The target was a chemotaxis phosphatase CheX-like domain-containing protein from Bacillaceae.

Its sequence: MTTTTTANQQSKVITHLLNGTNTTMKSIIPVAQNVSKPQLLTEPPIVEYGVLIGITGDIKGKIMLSGDPAVFSGIGGVMFGMAVEGEMLVSFSGELGNMLAGGIATIIVNEGLTTDITAPTVLQGSTKISGYKKAIQLTAGFENLGELDVMFLLDS

The starting nanobody, numbered sequentially along the chain: QWQLVESGGGLVQAGGSLRLSCTASGFTVSTVFMGWYRQTAGNEREWVAFILISGTIDYADSVKGRFTISRDNAKNTVYLQMNSLKPEDTAVYYCAAYRIINGRKYEYWGQGTPVTVSS

A model of the two together, with the target as the first chain:
Amino acid sequence: MTTTTTANQQSKVITHLLNGTNTTMKSIIPVAQNVSKPQLLTEPPIVEYGVLIGITGDIKGKIMLSGDPAVFSGIGGVMFGMAVEGEMLVSFSGELGNMLAGGIATIIVNEGLTTDITAPTVLQGSTKISGYKKAIQLTAGFENLGELDVMFLLDS
Amino acid sequence: QWQLVESGGGLVQAGGSLRLSCTASGFTVSTVFMGWYRQTAGNEREWVAFILISGTIDYADSVKGRFTISRDNAKNTVYLQMNSLKPEDTAVYYCAAYRIINGRKYEYWGQGTPVTVSS
């Protein structure tokens, strides 16, 4: 039976999330990229397009991958040499989110923690996100394509 | 060594059907992104059908309702069922697989299988 995570353990877990995200983004997307330093969000994020994935275990909350749909489409185009539009864009965005969450989960488990992730949900339309205690954001800039945000919406 | 081998092309009358096969070796078809492309003389290769790792499928508008892509994991094979064929479908058809390893994209292509649709 796992006890409540201490402040020191929370700091280690957050560090694994941030490093795991950077590593996974570079591993799954074959585009030159720069990832920002983490930023604590003080206001609820508003997302126009994004992929939401639940995370449980030693880390509880949600992972959000968001940005202009054109950036997602551009990534798909680089990967497959085809137009990624319409329903395929939504499905691909979900798969990209699932690949990100899966890679992060693998890194976290390799650090001796327990975690599980849910199926991705693609959000379309202006959505205000709430129901978390702490939100941390990274921004990845993709060469010639634009930026995506990765947000961790943590329950503790 | 990763290989893709297409088969099933040939000559068929307009309105007819063909089934193309793409058999993979060196990897499992369910673990990669795969698609069918086609090329006519003097033109760029065009996307026809695609299957994501999850199994999500999409088609180019020109073939929707006539072509069906499917994946048989036991035979390690991807199929393209082509129905109601038109002379405009005449092309060399290629199977492709994509993998991303440590941020690098690797593309694997078959040799192509020619399809001729007579009017």
């Amino acid at each position: 039976m796992t006890t409540t995570t201490t402040a020191n353990q929370q700091s280690k877990v957050i560090t694994h999330l941030l490093n795991g995200t950077n590593t996974t983004m570079k591993s799954i997307i074959p585009v030159a990229q720069n990832v920002s330093k983490p930023q604590l969000l003080t206001e609820p994020p508003i997302v126009e397009y994004g992929v939401l994935i639940g995370i449980t275990g030693d880390i509880k909350g949600k992972i959000m991958l968001s940005g202009d749909p054109a950036v997602f489409s551009g990534i798909g185009g680089v990967m497959f040499g085809m137009a990624v539009e319409g329903e395929m864009l939504v499905s691909f965005s979900g798969e990209l989110g699932n690949m990100l969450a899966g890679g992060i989960a693998t890194i976290i488990v390799n650090e001796g923690l327990t975690t599980d992730i849910t199926a991705p949900t693609v959000l379309q339309g202006s959505t205000k996100i709430s129901g978390y205690k702490k939100a941390i954001q990274l921004t990845a800039g993709f060469e010639n394509l634009g930026e995506l945000d990765v947000m961790f919406l943590l329950d503790s | 060594q990763w290989q893709l081998v297409e088969s099933g092309g040939g000559l068929v009358q307009a309105g007819g059907s063909l089934r193309l096969s793409c058999t993979a070796s060196g990897f499992t078809v369910s673990t990669v992104f795969m698609g069918w492309y086609r090329q006519t003389a003097g033109n760029e290769r065009e996307w026809v059908a695609f299957i994501l790792i999850s199994g999500t499928i999409d088609y180019a508008d020109s073939v929707k309702g006539r072509f069906t892509i499917s994946r048989d994991n036991a035979k390690n094979t991807v199929y393209l069922q082509m129905n109601s064929l038109k002379p405009e479908d005449t092309a060399v058809y290629y199977c492709a697989a994509y993998r991303i390893i440590n941020g690098r994209k690797y593309e694997y292509w078959g040799q192509g299988t020619p399809v001729t649709v007579s009017s």

Every structure and binding outcome here came from computation, and nothing was measured.

## I100W

We begin in the binder's CDR3 loop, where I100W was predicted to weaken binding drastically. The isoleucine had rested against target I28, P30 and M79, a hydrophobic cluster well suited to a branched aliphatic side chain. With tryptophan, the nanobody could not be placed reliably, perhaps because the rigid double ring needed too much room. The starting sequence remained the best design so far.

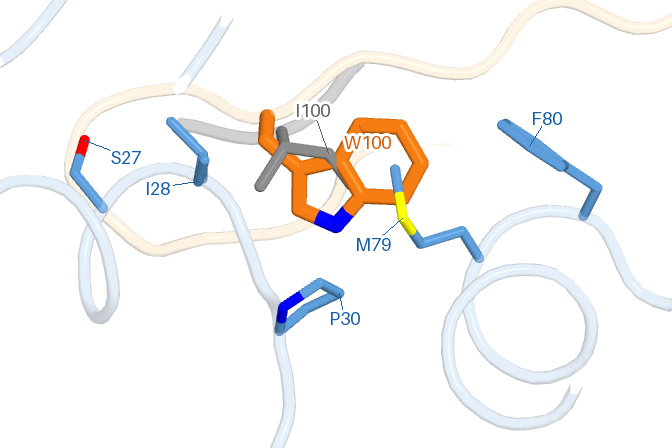
I100W laid onto the earlier design's pose, with the old side chain gray, the new one orange, and target residues including I28, P30 and M79 blue. Each close-up shows one of several predicted models, with close polar atoms joined by dashes; the description keeps to bonds found in a majority of the models.

## F50I/G103W

The double mutant F50I/G103W badly underperformed the start in silico. Binder F50, in CDR2, had touched target F80, M82 and M88, while G103, in CDR3, had shared a backbone hydrogen bond with target S27. No convincing complex emerged, so we cannot tell whether the trouble was the missing ring, the added bulk or both.

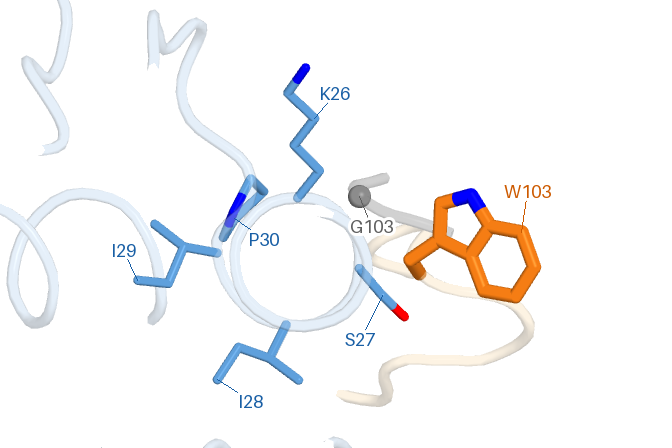
G103W overlaid on the earlier design's pose, beside target K26 through P30.

## F50Y/S54N

F50Y/S54N was predicted to be highly damaging, and its binding geometry was left uncertain. Tyrosine added a hydroxyl to a ring that had faced nonpolar target side chains. Asparagine replaced a CDR2 serine that had hydrogen-bonded to target E95 through both backbone and side chain. Either mutation could have been responsible.

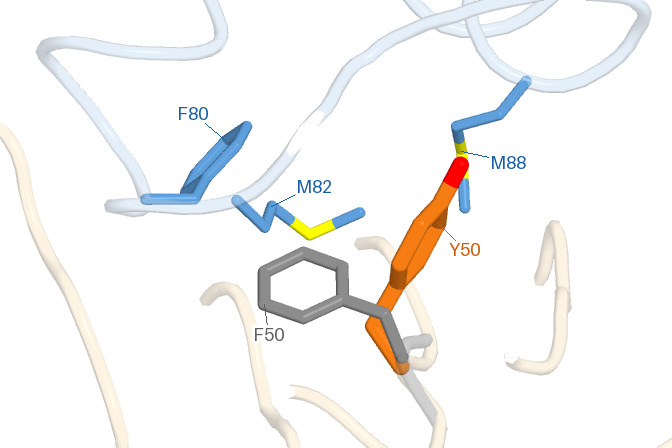
F50Y superimposed on the earlier design's pose, with target F80, M82 and M88.

## D58Y

With D58Y, in CDR2, the modelled interface deteriorated. The aspartate had simply leaned on target M88, whereas tyrosine contacted E87, M88 and S91 and hydrogen-bonded to S91 and the E87 backbone. But look at the neighbours: binder L52 lost target M88, and binder T56 lost target S91. The ring may have made its own contacts at the expense of the rest of the loop.

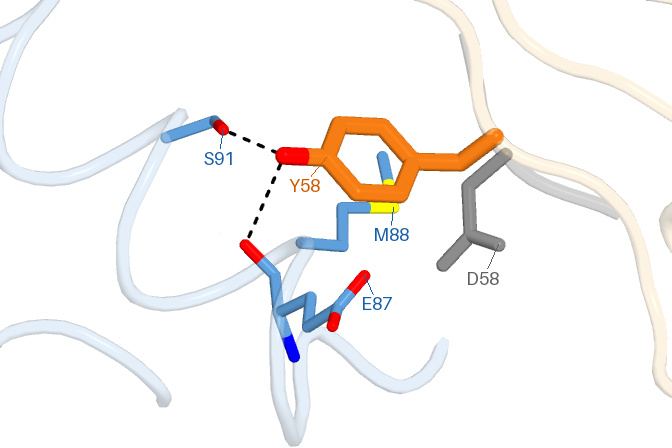
D58Y beside target E87, M88 and S91.

## G55N/G103K

Replacing two binder glycines, in G55N/G103K, was expected to reduce affinity sharply. G55 had made no consistent target contact, G103 had bonded to the backbone of target S27, and the mutant gave no dependable arrangement to compare. Glycine permits backbone angles that other residues find costly, so either loop may have lost its shape.

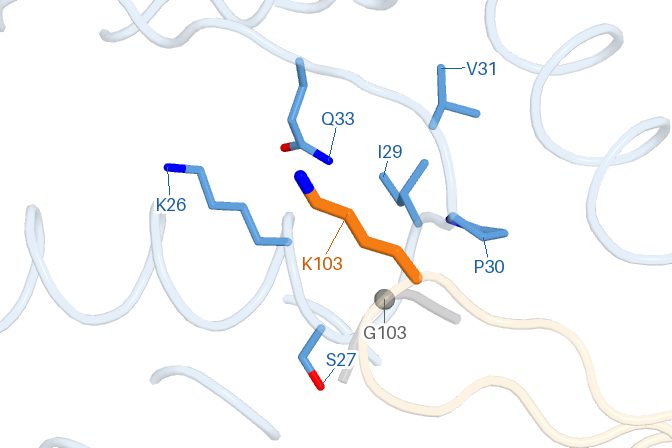
G103K with target K26, S27, P30 and their neighbours.

## L52D

L52D, in CDR2, underperformed the start in silico. Leucine had lain along a target helix, against M88, S91 and E95. Aspartate kept M88 and hydrogen-bonded to S91, but lost E95, plausibly because the two acids repelled each other. New contacts from binder S54 and T56 did not make up the difference, and the start was still the best design so far.

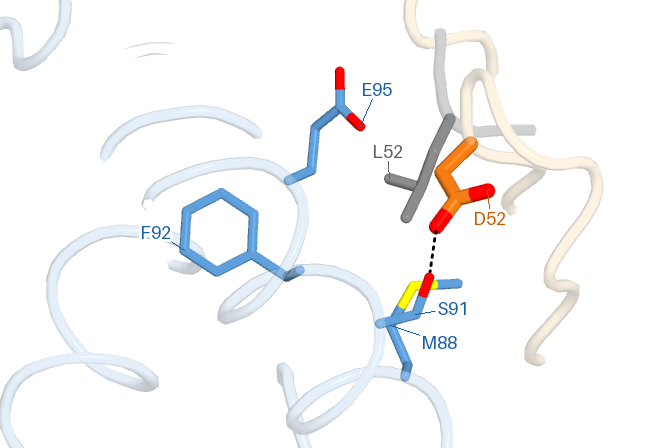
L52D with target M88, S91, F92 and E95.

## L52Y/S54R

L52Y/S54R was predicted to strengthen binding. Tyrosine kept the leucine's partners and also reached the target's aromatic F80 and F92. Arginine lay against target E95 and N98, without the serine's hydrogen bonds. Elsewhere, binder F33 gained target E95, binder D58 bonded to target S91, and binder Y37 traded its bond to the target's F80 backbone for contact with M82.

This comparison alone could not divide the credit. Both mutations were carried forward in the new best design so far.

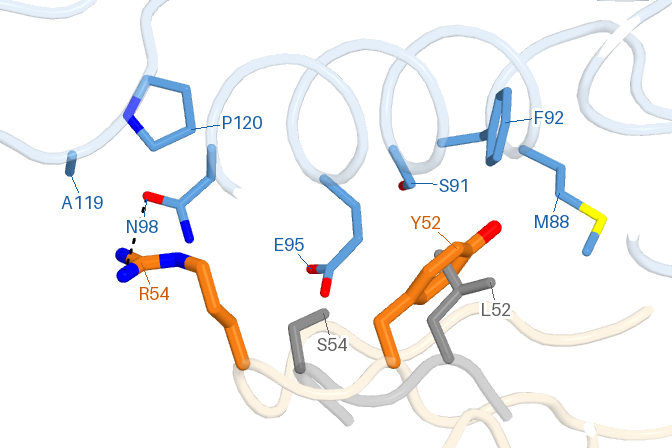
L52Y/S54R among target residues including M88, F92, E95 and N98.

## F50Y/G103N

On that new background, F50Y/G103N made the modelled interface deteriorate severely. Binder F50 had sat against target F80, M82 and M88, and binder G103 had bonded to target S27, but the mutant had no trustworthy placement. Both positions had appeared in earlier unfavourable pairs, and again their effects could not be separated.

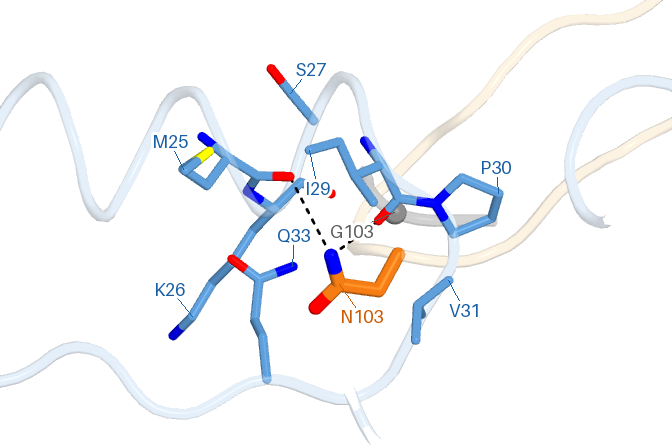
G103N near target K26, S27, I29 and P30.

## Y98G

A steep loss of affinity was expected for Y98G, in CDR3. The tyrosine had pressed against target F80, and glycine made no lasting contact at all. Binder F33 also lost target M79, E95 and M99, although binder K105 gained a bond to the M79 backbone. The ring probably helped position its neighbours as well as covering the target.

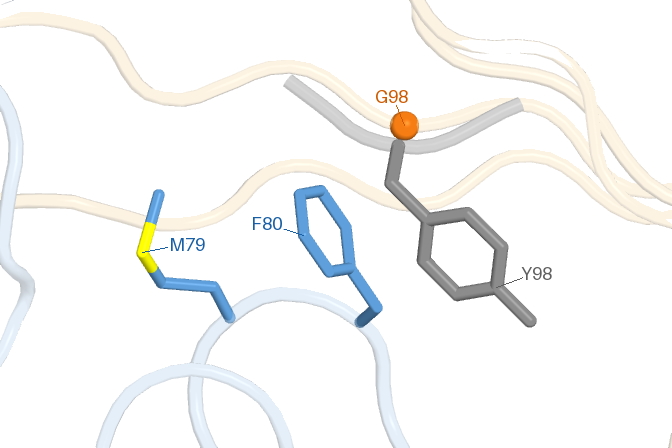
Y98G beside target M79 and F80.

## Y52S

Y52S fell far behind the best design so far in silico. Serine touched target M88 and hydrogen-bonded to S91, but no longer reached F80, F92 or E95, and binder F33 lost target M79 and M99. Recall that aspartate made the same contacts here. For both small polar residues, a hydrogen bond seemed poor compensation for lost packing.

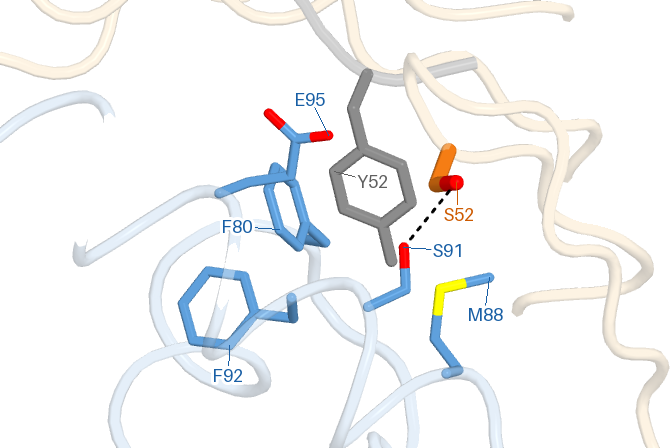
Y52S with target F80, M88, S91, F92 and E95.

## K105M

In CDR3, K105M was predicted to weaken binding greatly. Lysine had done two jobs, lying against target P30 and M79 and donating a hydrogen bond to the V78 backbone. Methionine touched M79 and F80 but could not supply that bond, and binder I100 also lost target P30. A long nonpolar chain was apparently not enough.

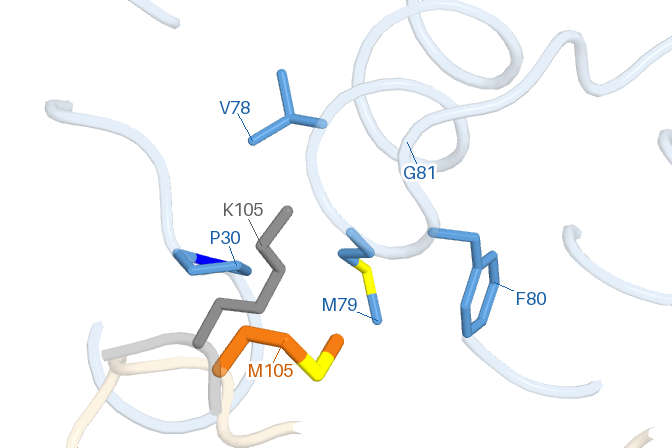
K105M beside target P30 and V78 through G81.

## F50V

The single mutation F50V was predicted to be very damaging. Where phenylalanine had spanned target F80, M82 and M88, valine only grazed M88. Binder Y37 and Y52 also lost target M82 and M88, respectively. Here position 50 was tested alone, and the result suggested that this patch needs reach as well as hydrophobicity.

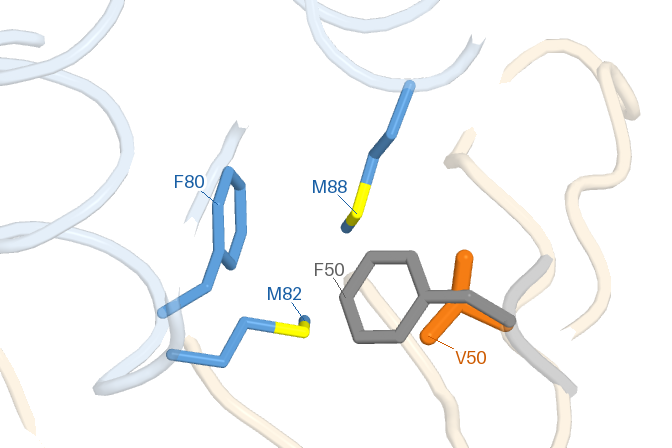
F50V with target F80, M82 and M88.

## R54S

With R54S, the modelled interface improved. Serine gave up the arginine's packing against target E95 and N98 and restored the backbone and side-chain hydrogen bonds to E95. You might expect arginine to suit a glutamate, but a short, well-placed donor appeared to matter more than opposite charge.

This became the best design so far. It differed from the start only by L52Y, which isolated the tyrosine as a predicted benefit.

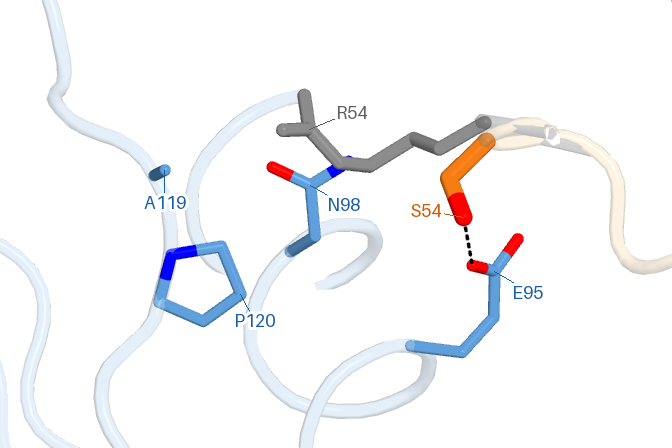
R54S near target E95, N98, A119 and P120.

## F50W/Y52K

F50W/Y52K was expected to reduce affinity substantially. The two original binder rings had shared target F80 and M88, and without them no credible binding mode appeared. Tryptophan may have crowded the patch, or lysine may have brought charge into nonpolar surroundings, but the pair could not tell us which.

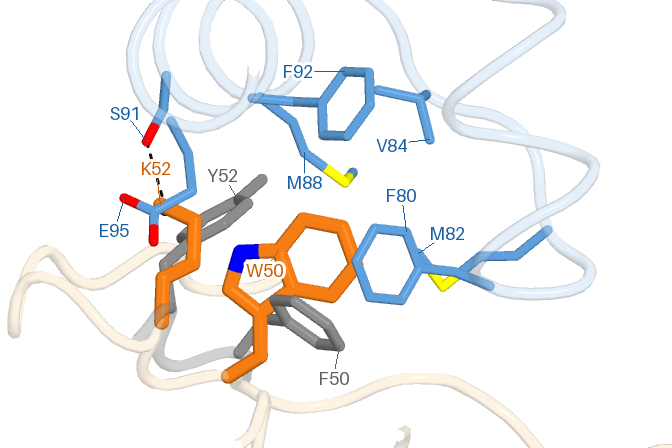
F50W/Y52K among target residues including F80, M82, M88 and E95.

## K105A

K105A underperformed the best design so far in silico. Alanine retained target P30 but lost M79 and the hydrogen bond to the V78 backbone. Methionine had lacked that bond too, so both mutants pointed to a role for the lysine's amino group.

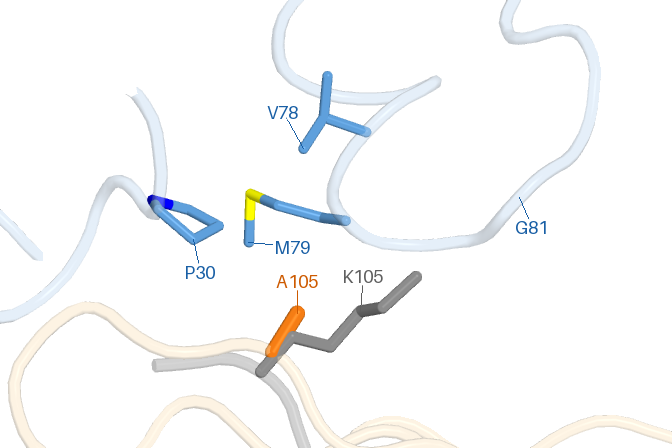
K105A beside target P30, V78, M79 and G81.

## S54N

Weaker binding was predicted for S54N on its own. Asparagine kept the serine's hydrogen bonding to target E95 and added packing, so its own contacts did not explain the result. Next door, however, binder I53 lost its backbone bond to E95, and binder Y52 lost target F80 while gaining a bond to the M88 backbone. The larger side chain may have nudged the loop.

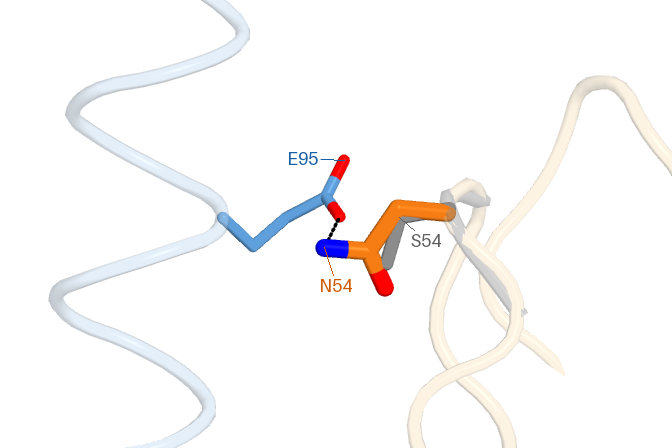
S54N with target E95.

## I53V/G103R

The modelled interface deteriorated markedly with I53V/G103R. Valine only brushed target E95, where isoleucine had made a backbone hydrogen bond. Arginine shifted the glycine's backbone bond from target S27 to K26 and lay against K26, V31 and Q33. Meanwhile, binder Y37 and F50 lost target M82, and binder Y52 lost M88. The nanobody may have shifted on the central patch, though neither mutation could be blamed alone.

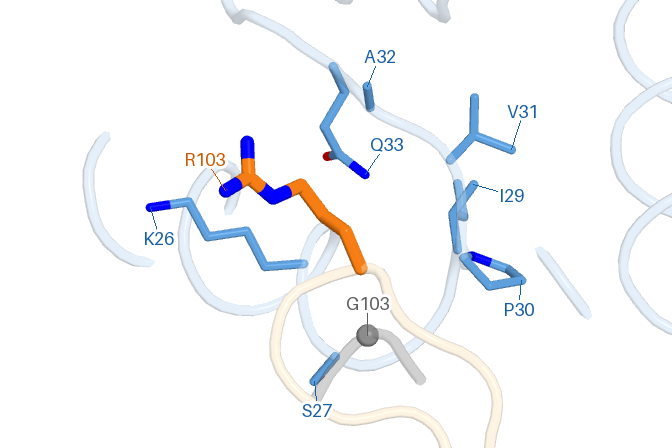
G103R with target residues including K26, S27, V31 and Q33.

## V32A

V32A, in CDR1, was predicted to be advantageous, and it was kept. Neither valine nor alanine made steady contact with the target, so the contacts offered no explanation. A smaller residue might have helped the adjacent binder F33 settle, but that is conjecture.

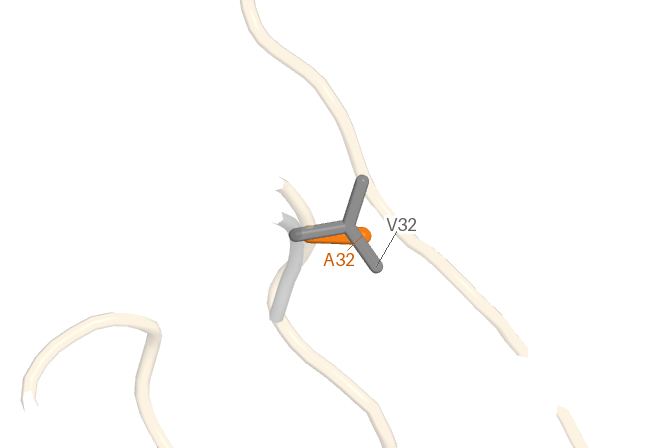
V32A, with no target residue close enough to be drawn.

## What the predictions favoured

The best design overall was V32A/L52Y, which far outperformed the start in silico and had a confidently modelled interface.

Its sequence: QWQLVESGGGLVQAGGSLRLSCTASGFTVSTAFMGWYRQTAGNEREWVAFIYISGTIDYADSVKGRFTISRDNAKNTVYLQMNSLKPEDTAVYYCAAYRIINGRKYEYWGQGTPVTVSS

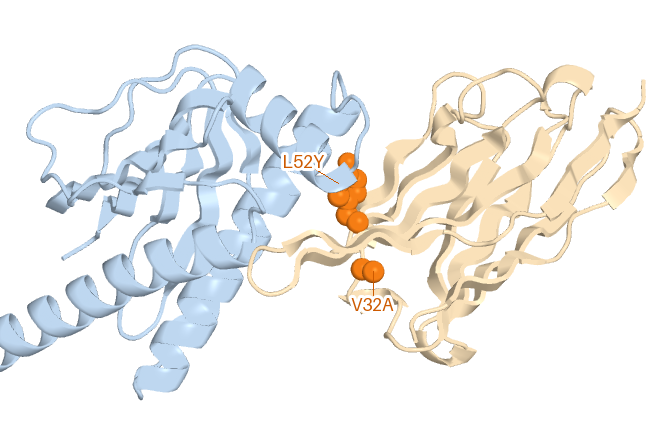
The whole final complex, with the target pale blue, the binder pale orange, and the side chains changed by V32A/L52Y as orange spheres.

So what did this target want from a binder? Above all, the predictions favoured aromatic cover for its hydrophobic patch around F80, M82 and M88. Binder F50, Y52 and Y98 supplied it, alongside F33 and the framework residues Y37 and W47. Shrinking any of the first three was very costly, and tyrosine was the best residue tried at 52.

Around that patch, the models favoured well-placed hydrogen bonds. Target E95 was met by the binder's I53 backbone and by serine at 54, which did better than arginine or asparagine. Lysine at binder 105 reached the target's V78 backbone, and isoleucine at 100 fitted against target I28, P30 and M79. Binder K64 also formed a salt bridge with target E87, though that position was never varied. Binder D58 sat near the same acid, yet was preferred to tyrosine.

The predictions argued against small polar residues at binder 52, tryptophan at 100, and nonpolar replacements at 105. Keeping glycine at 103 looked prudent, although it was only ever changed alongside another residue. And they favoured judging the whole interface, since a side chain could gain contacts while its neighbours lost theirs.